# Designing a minibinder against phosphoglycerate mutase

The target is phosphoglycerate mutase from Cytophagales.

Target sequence: MGRYLLLFVLIVTGYLNLDARQSGKEKISRELATVQAGTTTVYVVRHAEKDTRNSNDQDPELTDAGRKRALALKAYLEDVKVDAFFSTPYKRNQQTITPLAQGRPIQFYESHAYTLLRDKILAEYKGKTVVVVGHSNTVLPIIEAFGAKKPISEITDSDYDNIFKLTVSPKGKARVEAHKFGAPMAATSRL

Starting binder sequence: MTVAELYEKDEEFRRKFNAAVEALKRQLKRRGISEEKASKLIEVILSLEVPYNEESREEFYEKAKELGYKDPKTVVKIFEELALNAFEEPK

In silico complex, binder last:
């Protein structure tokens, strides 16, 4: 029984990764006139450090390090006018974005519904700036759903310092920049 | 084995599959798809072979097109993502 379930999931996951699209850019002179005014910006970030001390807790909160990283996210985007905040319903995701949101609404999305998330953002926030908090196994698929190339091969369970700036032109061409924020991931220190 | 046969045999699969189907029904309703047309799409899904593979996807696509879905590729992708959402834990 579990064998068929695992096989079903693996095939679906592999197929979804192959279906990235890019829109071509056509009218150069018109594009130059509207490039900055019509660009949609999507910041995509994994939730901050989660508490793993209770393996039975399926909805853990942030650690103290995670709460500091949520404040670092706020600082990183302090000068950015953010028009909307998207999170999955998990505590760690909400807690990562709450300092930045400062009481503004947080919209929920289903963690693996990448096409629906993309369509909502491009329909309702065209030309605006939004922040999306995802998970280590969803951040890169979200970026690919907009048609951008994966900027790195994976986000591991220990990686919490990546933030991706995704830009989508009015014609639908997507680009992504990979950046770091907050405290670097721990390097082995010689003691 | 079909999805329907697995659905009858495996309680965990049944719970997760039901969650994916309910999410799909909500999305189809938002798109103005009738309950009858939505039910026919679910019947197609239940008829697919396990393991779900490229042949299964092609059959799903062709059957969705036969039912009159305007963008059957997007419908297939949405269901695949909603299934993944039900079966895979976010990390």
């Amino acid at each position: 029984m579990g064998r068929y379930l695992l096989l079903f999931v693996l095939i679906v996951t592999g197929y979804l990764n192959l279906d990235a699209r890019q829109s071509g850019k056509e009218k150069i002179s018109r594009e130059l006139a509207t490039v900055q005014a019509g660009t949609t910006t999507v910041y995509v970030v994994r939730h901050a450090e989660k508490d793993t001390r209770n393996s039975n807790d399926q909805d853990p909160e942030l650690t103290d390090a995670g709460r500091k990283r949520a404040l670092a996210l706020k600082a990183y985007l302090e000068d950015v006018k953010v028009d909307a905040f998207f999170s999955t319903p998990y505590k760690r995701n909400q807690q990562t974005i709450t300092p930045l949101a400062q009481g503004r609404p947080i919209q929920f999305y289903e963690s693996h519904a990448y096409t629906l998330l993309r369509d909502k953002i491009l329909a309702e926030y065209k030309g605006k700036t939004v922040v999306v908090v995802g998970h280590s196994n969803t951040v890169l698929p979200i970026i690919e759903a907009f048609g951008a190339k994966k900027p790195i091969s994976e986000i591991t369970d220990s990686d919490y310092d990546n933030i991706f700036k995704l830009t989508v032109s009015p014609k639908g061409k997507a680009r992504v920049e990979a950046h770091k924020f907050g405290a670097p991931m721990a390097a082995t220190s010689r003691l | 084995m079909t999805v329907a046969e697995l659905y009858e045999k495996d309680e965990e699969f049944r719970r997760k599959f039901n969650a994916a189907v309910e999410a799909l029904k909500r999305q189809l309703k938002r798109r103005g798809i009738s309950e009858e047309k939505a039910s026919k799409l679910i019947e197609v899904i239940l008829s697919l072979e396990v393991p779900y593979n490229e042949e299964s996807r092609e059959e799903f696509y062709e059957k969705a097109k036969e039912l009159g879905y305007k963008d059957p590729k997007t419908v297939v992708k949405i269901f695949e993502e909603l299934a993944l959402n039900a079966f895979e834990e976010p990390k």

Every structure and outcome here reflects how a predictive model sees the interface, and none is a laboratory measurement.

## Helix 5 and the tail

What happens when the binder takes N85I and K91R? N85, in helix 5, hydrogen-bonds to the target's S111 and H112, while the terminal K91 uses its backbone to bond with the target's R46, H47 and N137. Predicted binding is greatly reduced. The model cannot place this mutant reliably, though we might suspect that isoleucine's inability to form side-chain hydrogen bonds contributes.

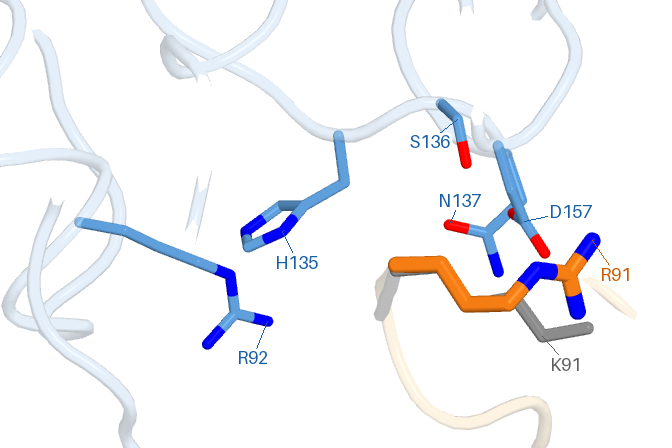
K91R near target R92, H135 and N137, with the old side chain gray, the new one orange and target residues blue. Each close-up shows one of several predicted models, with close polar atoms joined by dashes; a bond that most other predictions lack is treated as absent in the text.

How about Q27E, N53T, K77R and E89P together? Q27 rests on target L116, N53 grazes I11, K77 forms a salt bridge with D19, and E89's backbone bonds to N137. The combination is predicted to diminish binding. Most of those contacts persist and R77 reaches target T115, but binder N85 loses a hydrogen bond to S111 and binder P90 leaves H112, which may explain the decline.

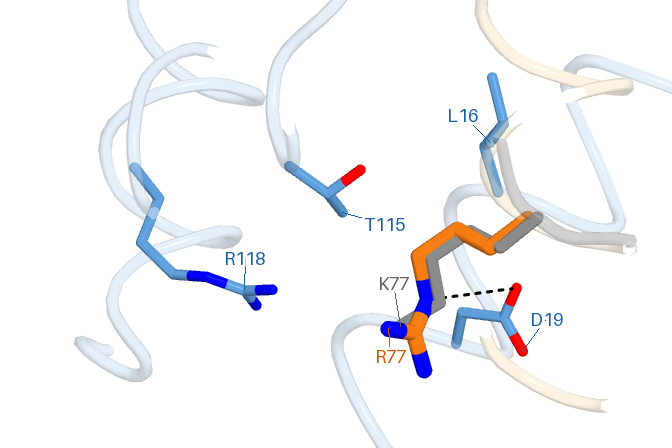
K77R beside target L16, D19, T115 and R118.

Can the binder accommodate R31V, L84Y, F87W and K91N? R31 brushes target L116, L84 lies against H112, F87 covers L5 and V9, and K91 holds the tail's backbone bonds. Predicted binding falls steeply. No dependable arrangement emerges; larger rings at 84 and 87 could crowd the interface, but neither is tested alone.

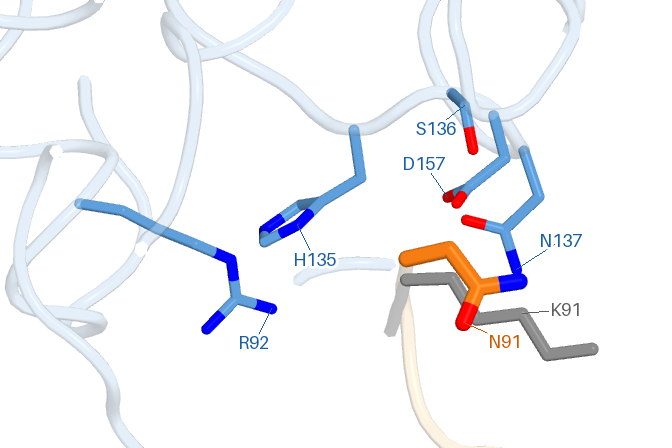
K91N near target R92, H135 and N137.

What do A83Y and N85H bring to helix 5? A83 touches target F8, and N85 bonds to S111 and H112. This pair is predicted to diminish binding severely. With the docking uncertain, we can only infer that rings may be too large for these closely fitted positions.

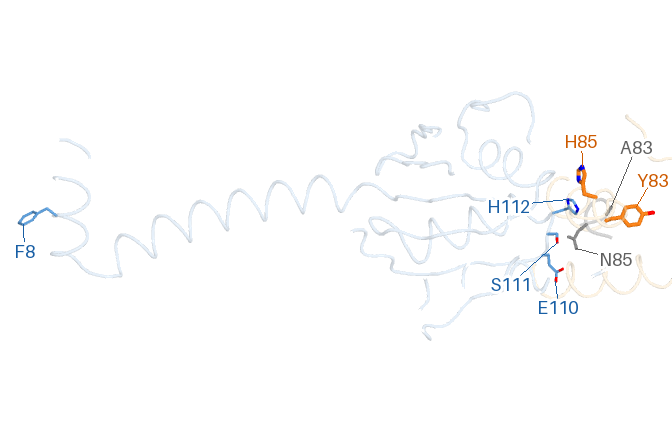
N85H and A83Y with target F8, E110, S111 and H112.

Suppose we take R57V and I78Y instead? R57, in helix 4, leans on target Y15, and I78 meets L116. Predicted binding is essentially unchanged, so the starting design stays. V57 still touches Y15, while Y78 spans T115 and L116 and hydrogen-bonds to D119. An added contact need not bring a predicted gain.

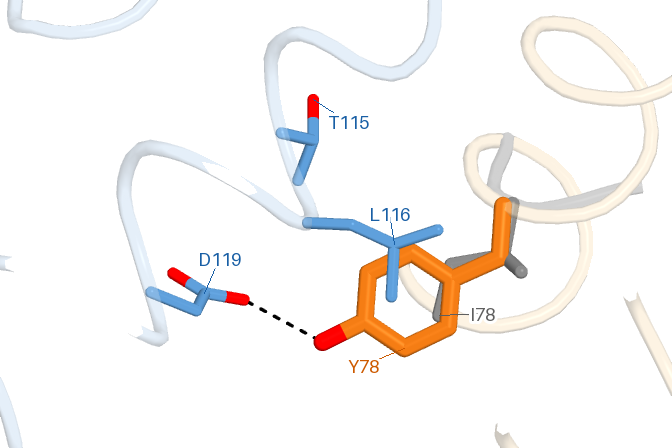
I78Y beside target T115, L116 and D119.

Where do N85L and F87M lead? They replace the asparagine bonded to target S111 and H112 and the ring covering L5 and V9. Predicted binding is sharply reduced. The binder shifts: L85 touches E110 and H112 without hydrogen bonding, M87 finds no lasting partner, and I78 leaves target L116. Both lost polar bonds and lost ring packing probably matter.

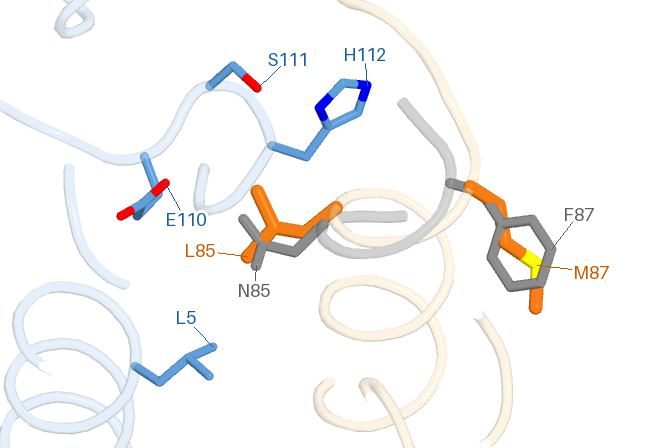
N85L and F87M near target L5, E110, S111 and H112, with the old binder overlaid on the new pose.

And Y69F, K77R, N85S and K91Y? Y69 has no regular target contact, K77 pairs with target D19, N85 bonds to S111 and H112, and K91 to R46, H47 and N137. The set is predicted to boost binding, and it becomes the best design so far. R77 now hydrogen-bonds to T115 and forms a salt bridge with D119, while S85 bonds to the backbone of H112 and A113. Y91 keeps the tail's bonds, and F69 stays clear. A small polar residue at 85 plausibly lets the helix settle, since binder L82 now meets E110 and L116. Still, no substitution earns sole credit, and K77R also appeared in a mutant that fared worse.

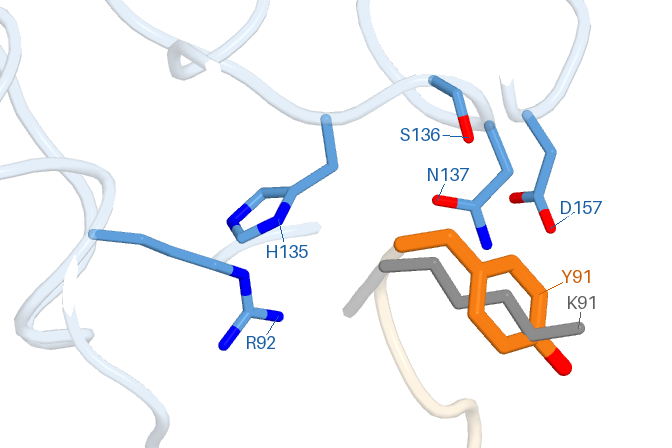
K91Y near target R92, H135 and N137.

## Around the target's A113 to D119

Building on that design, what do E55G and E81K do? E55 has no steady partner, whereas E81 hydrogen-bonds to the backbone of target Y114, T115 and L116 and to T115's side chain. Predicted binding drops drastically. The model offers no trustworthy complex. Backbone NH groups at a helix's start suit a carboxylate, and lysine cannot accept their hydrogen bonds, though glycine may also loosen binder helix 4.

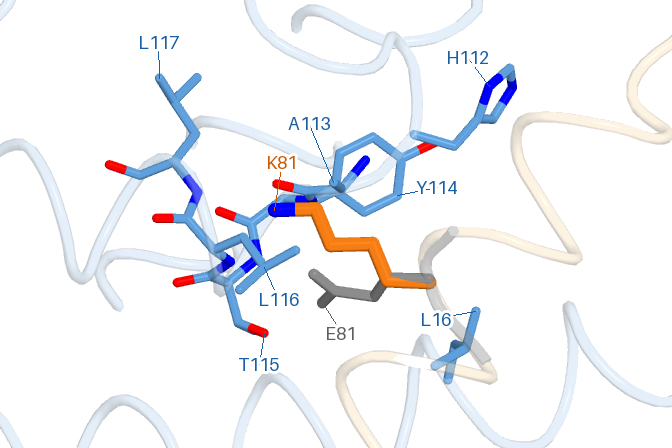
E81K near target Y114, T115 and L116, with the mutant overlaid on the earlier design's pose.

What follows from R77Y and E81Q? R77 engages target T115 and D119, and E81 caps the helix starting at Y114. Predicted binding is reduced. Y77 lies on L16 and D19 with no salt bridge, while Q81 bonds to Y114 and T115 but misses L116. Neutral groups seem to be incomplete replacements for these charges.

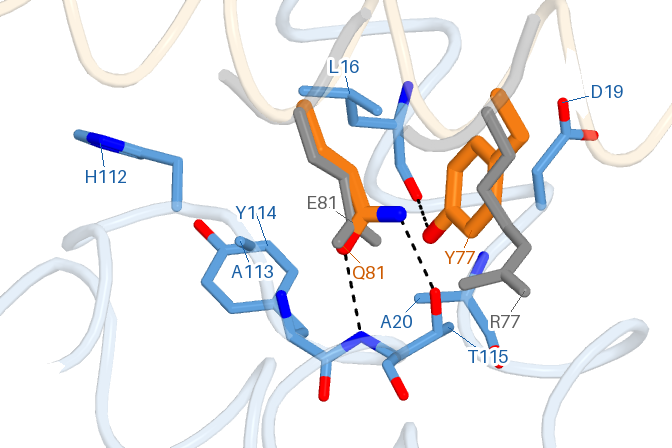
E81Q and R77Y among target L16, D19, Y114 and T115.

How does the binder respond to E80P and P90A? E80 skims target L16, while P90 nestles against the target's Y90, S111 and H135 and bonds through its backbone to R92. The pair is predicted to diminish binding greatly. No convincing placement results. Proline could disrupt helix 5, and alanine could leave the tail too flexible.

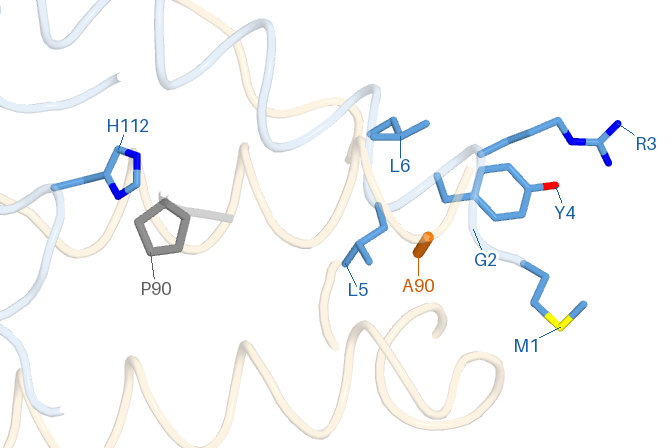
P90A near target M1, Y4, L5 and H112, with the mutant overlaid on the earlier design's pose.

What of R57K, E81D, F87I and E89R? R57 just reaches target Y15, E81 bonds along Y114 to L116, F87 touches F8, and E89's backbone holds N137. Predicted binding suffers a large loss. The binder moves, K57 and I87 lose touch, and D81 bonds only to T115's backbone, although R89 keeps N137. Aspartate may be too short to do glutamate's job.

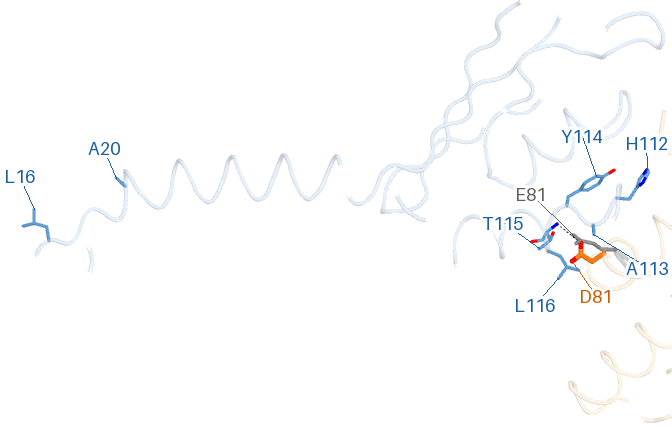
E81D beside target Y114, T115 and L116.

Now consider R77E and Y91K: what would you expect? R77 binds target T115 and D119, and Y91's backbone meets R46, H47 and N137. This mutant is predicted to diminish binding. K91 preserves the backbone bonds, but E77 makes no stable contact. Losing the salt bridge to the acidic D119 is the likelier cause.

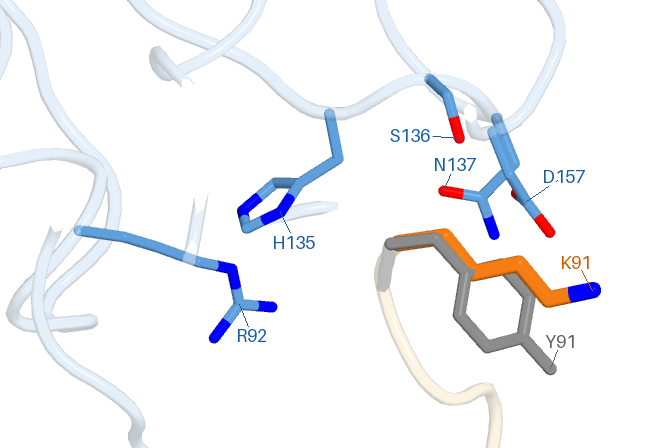
Y91K near target R92, H135 and N137.

## The periphery of the interface

Do A4K and R30E matter? These binder positions, in helices 1 and 2, have no persistent contact with the target. Predicted binding is improved, and both substitutions join the best design so far. Neither new residue engages the target, so the contacts do not explain the gain.

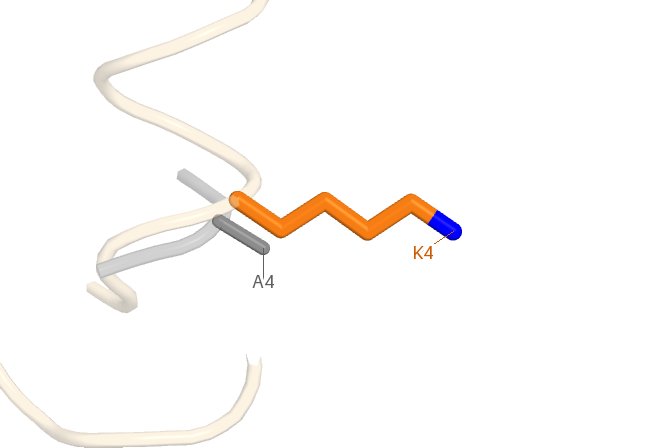
A4K, with no target residue close enough to show.

What about A20L and T74L? Neither binder residue, in helix 2 or helix 5, regularly touches the target. The pair is predicted to boost binding and is carried forward. The leucines also stay off the target, yet binder A23 gains E110, N53 gains I11, and E54's backbone bonds to Y15. Firmer packing within the binder may position these residues.

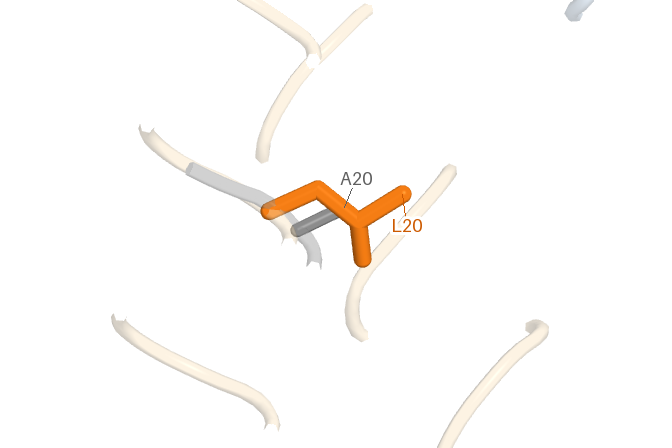
A20L, with no target residue within drawing range.

## Along the target's N-terminal helix

How do Y52W and R57F fare? Y52 covers target F8 and V12, and R57 rests on Y15. Predicted binding holds about level, and neither substitution is kept. W52 retains F8 and F57 moves to I11. Binder E12 and F13 gain target Y4, while binder L6, N53 and E54 give up contacts, so the changes may cancel.

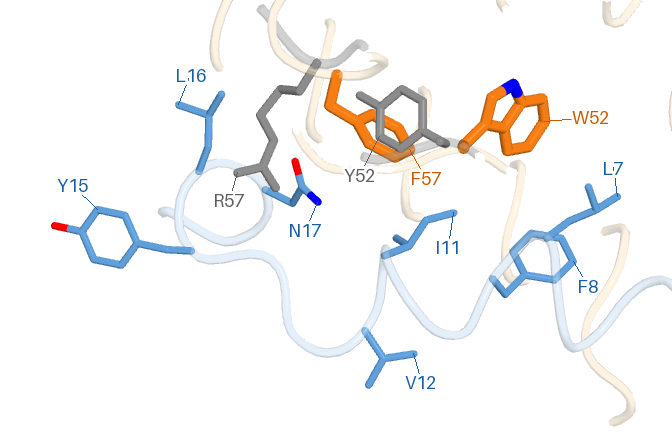
Y52W and R57F along target F8, I11, V12 and Y15.

What changes with N53S and A83E? N53 touches target I11, and A83 touches F8. Predicted binding is much the same, leaving the best design so far in place. The binder shifts and neither new residue holds a contact, suggesting that these contacts contribute little.

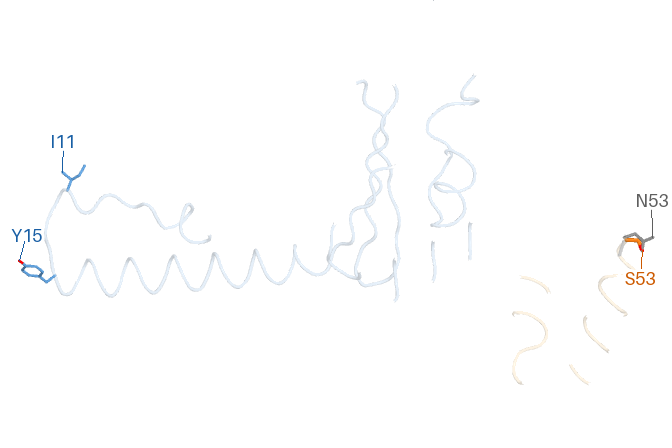
N53S near target I11 and Y15.

And if the binder carries D10S and Y52F? D10 now has no steady partner, while Y52 lies on target F8 and V12. Again predicted binding hardly moves, and the mutant is set aside. Neither S10 nor F52 stays on the target, and binder N53 and E54 let go of I11 and Y15. This edge appears forgiving.

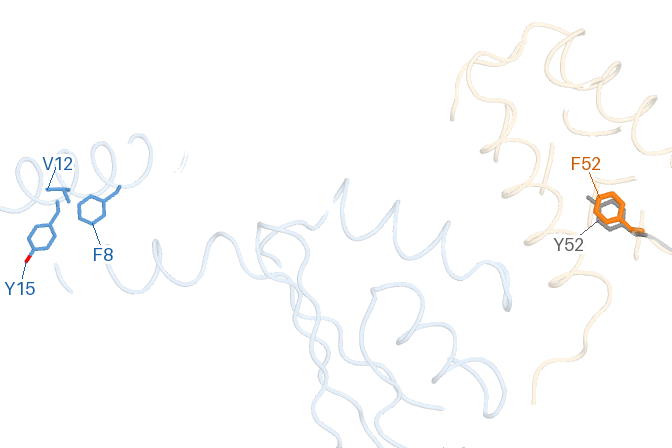
Y52F near target F8, V12 and Y15.

## What the target asks of a binder

The best design overall carries A4K, A20L, R30E, Y69F, T74L, K77R, N85S and K91Y. Its interface is modelled with confidence, and its predicted binding is far better than the starting design's.

Final binder sequence: MTVKELYEKDEEFRRKFNALVEALKRQLKERGISEEKASKLIEVILSLEVPYNEESREEFYEKAKELGFKDPKLVVRIFEELALSAFEEPY

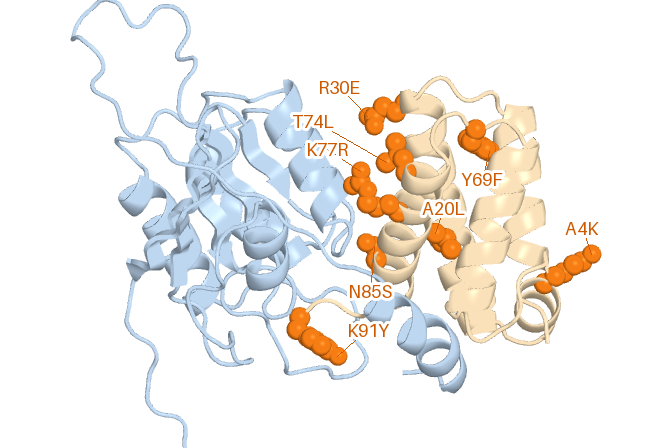
The final complex, with the target pale blue, the binder pale orange and side chains that differ from the start as orange spheres.

The predictions favor an interface built on binder helix 5 and the tail, although every substitution was tested in company. Position 81 suits glutamate, capping the target's Y114 to L116. Position 77 suits a positive side chain, with arginine reaching T115 and D119, and position 85 suits a small polar one beside H112 and A113. Nonpolar L84 and F87 cover the target's N-terminal helix. P90 fits against the target's Y90 and H135, while the backbone at 89 and 91 bonds to N137.

Binder positions 52, 53 and 57 look tolerant, and changes away from the interface can improve predicted binding. The predictions argue against reversing, removing or shortening the reach of the charge at 81, placing an acid at 77, putting bulky or greasy residues at 85, and replacing F87. They also counsel caution about adding proline to helix 5 or taking it from position 90.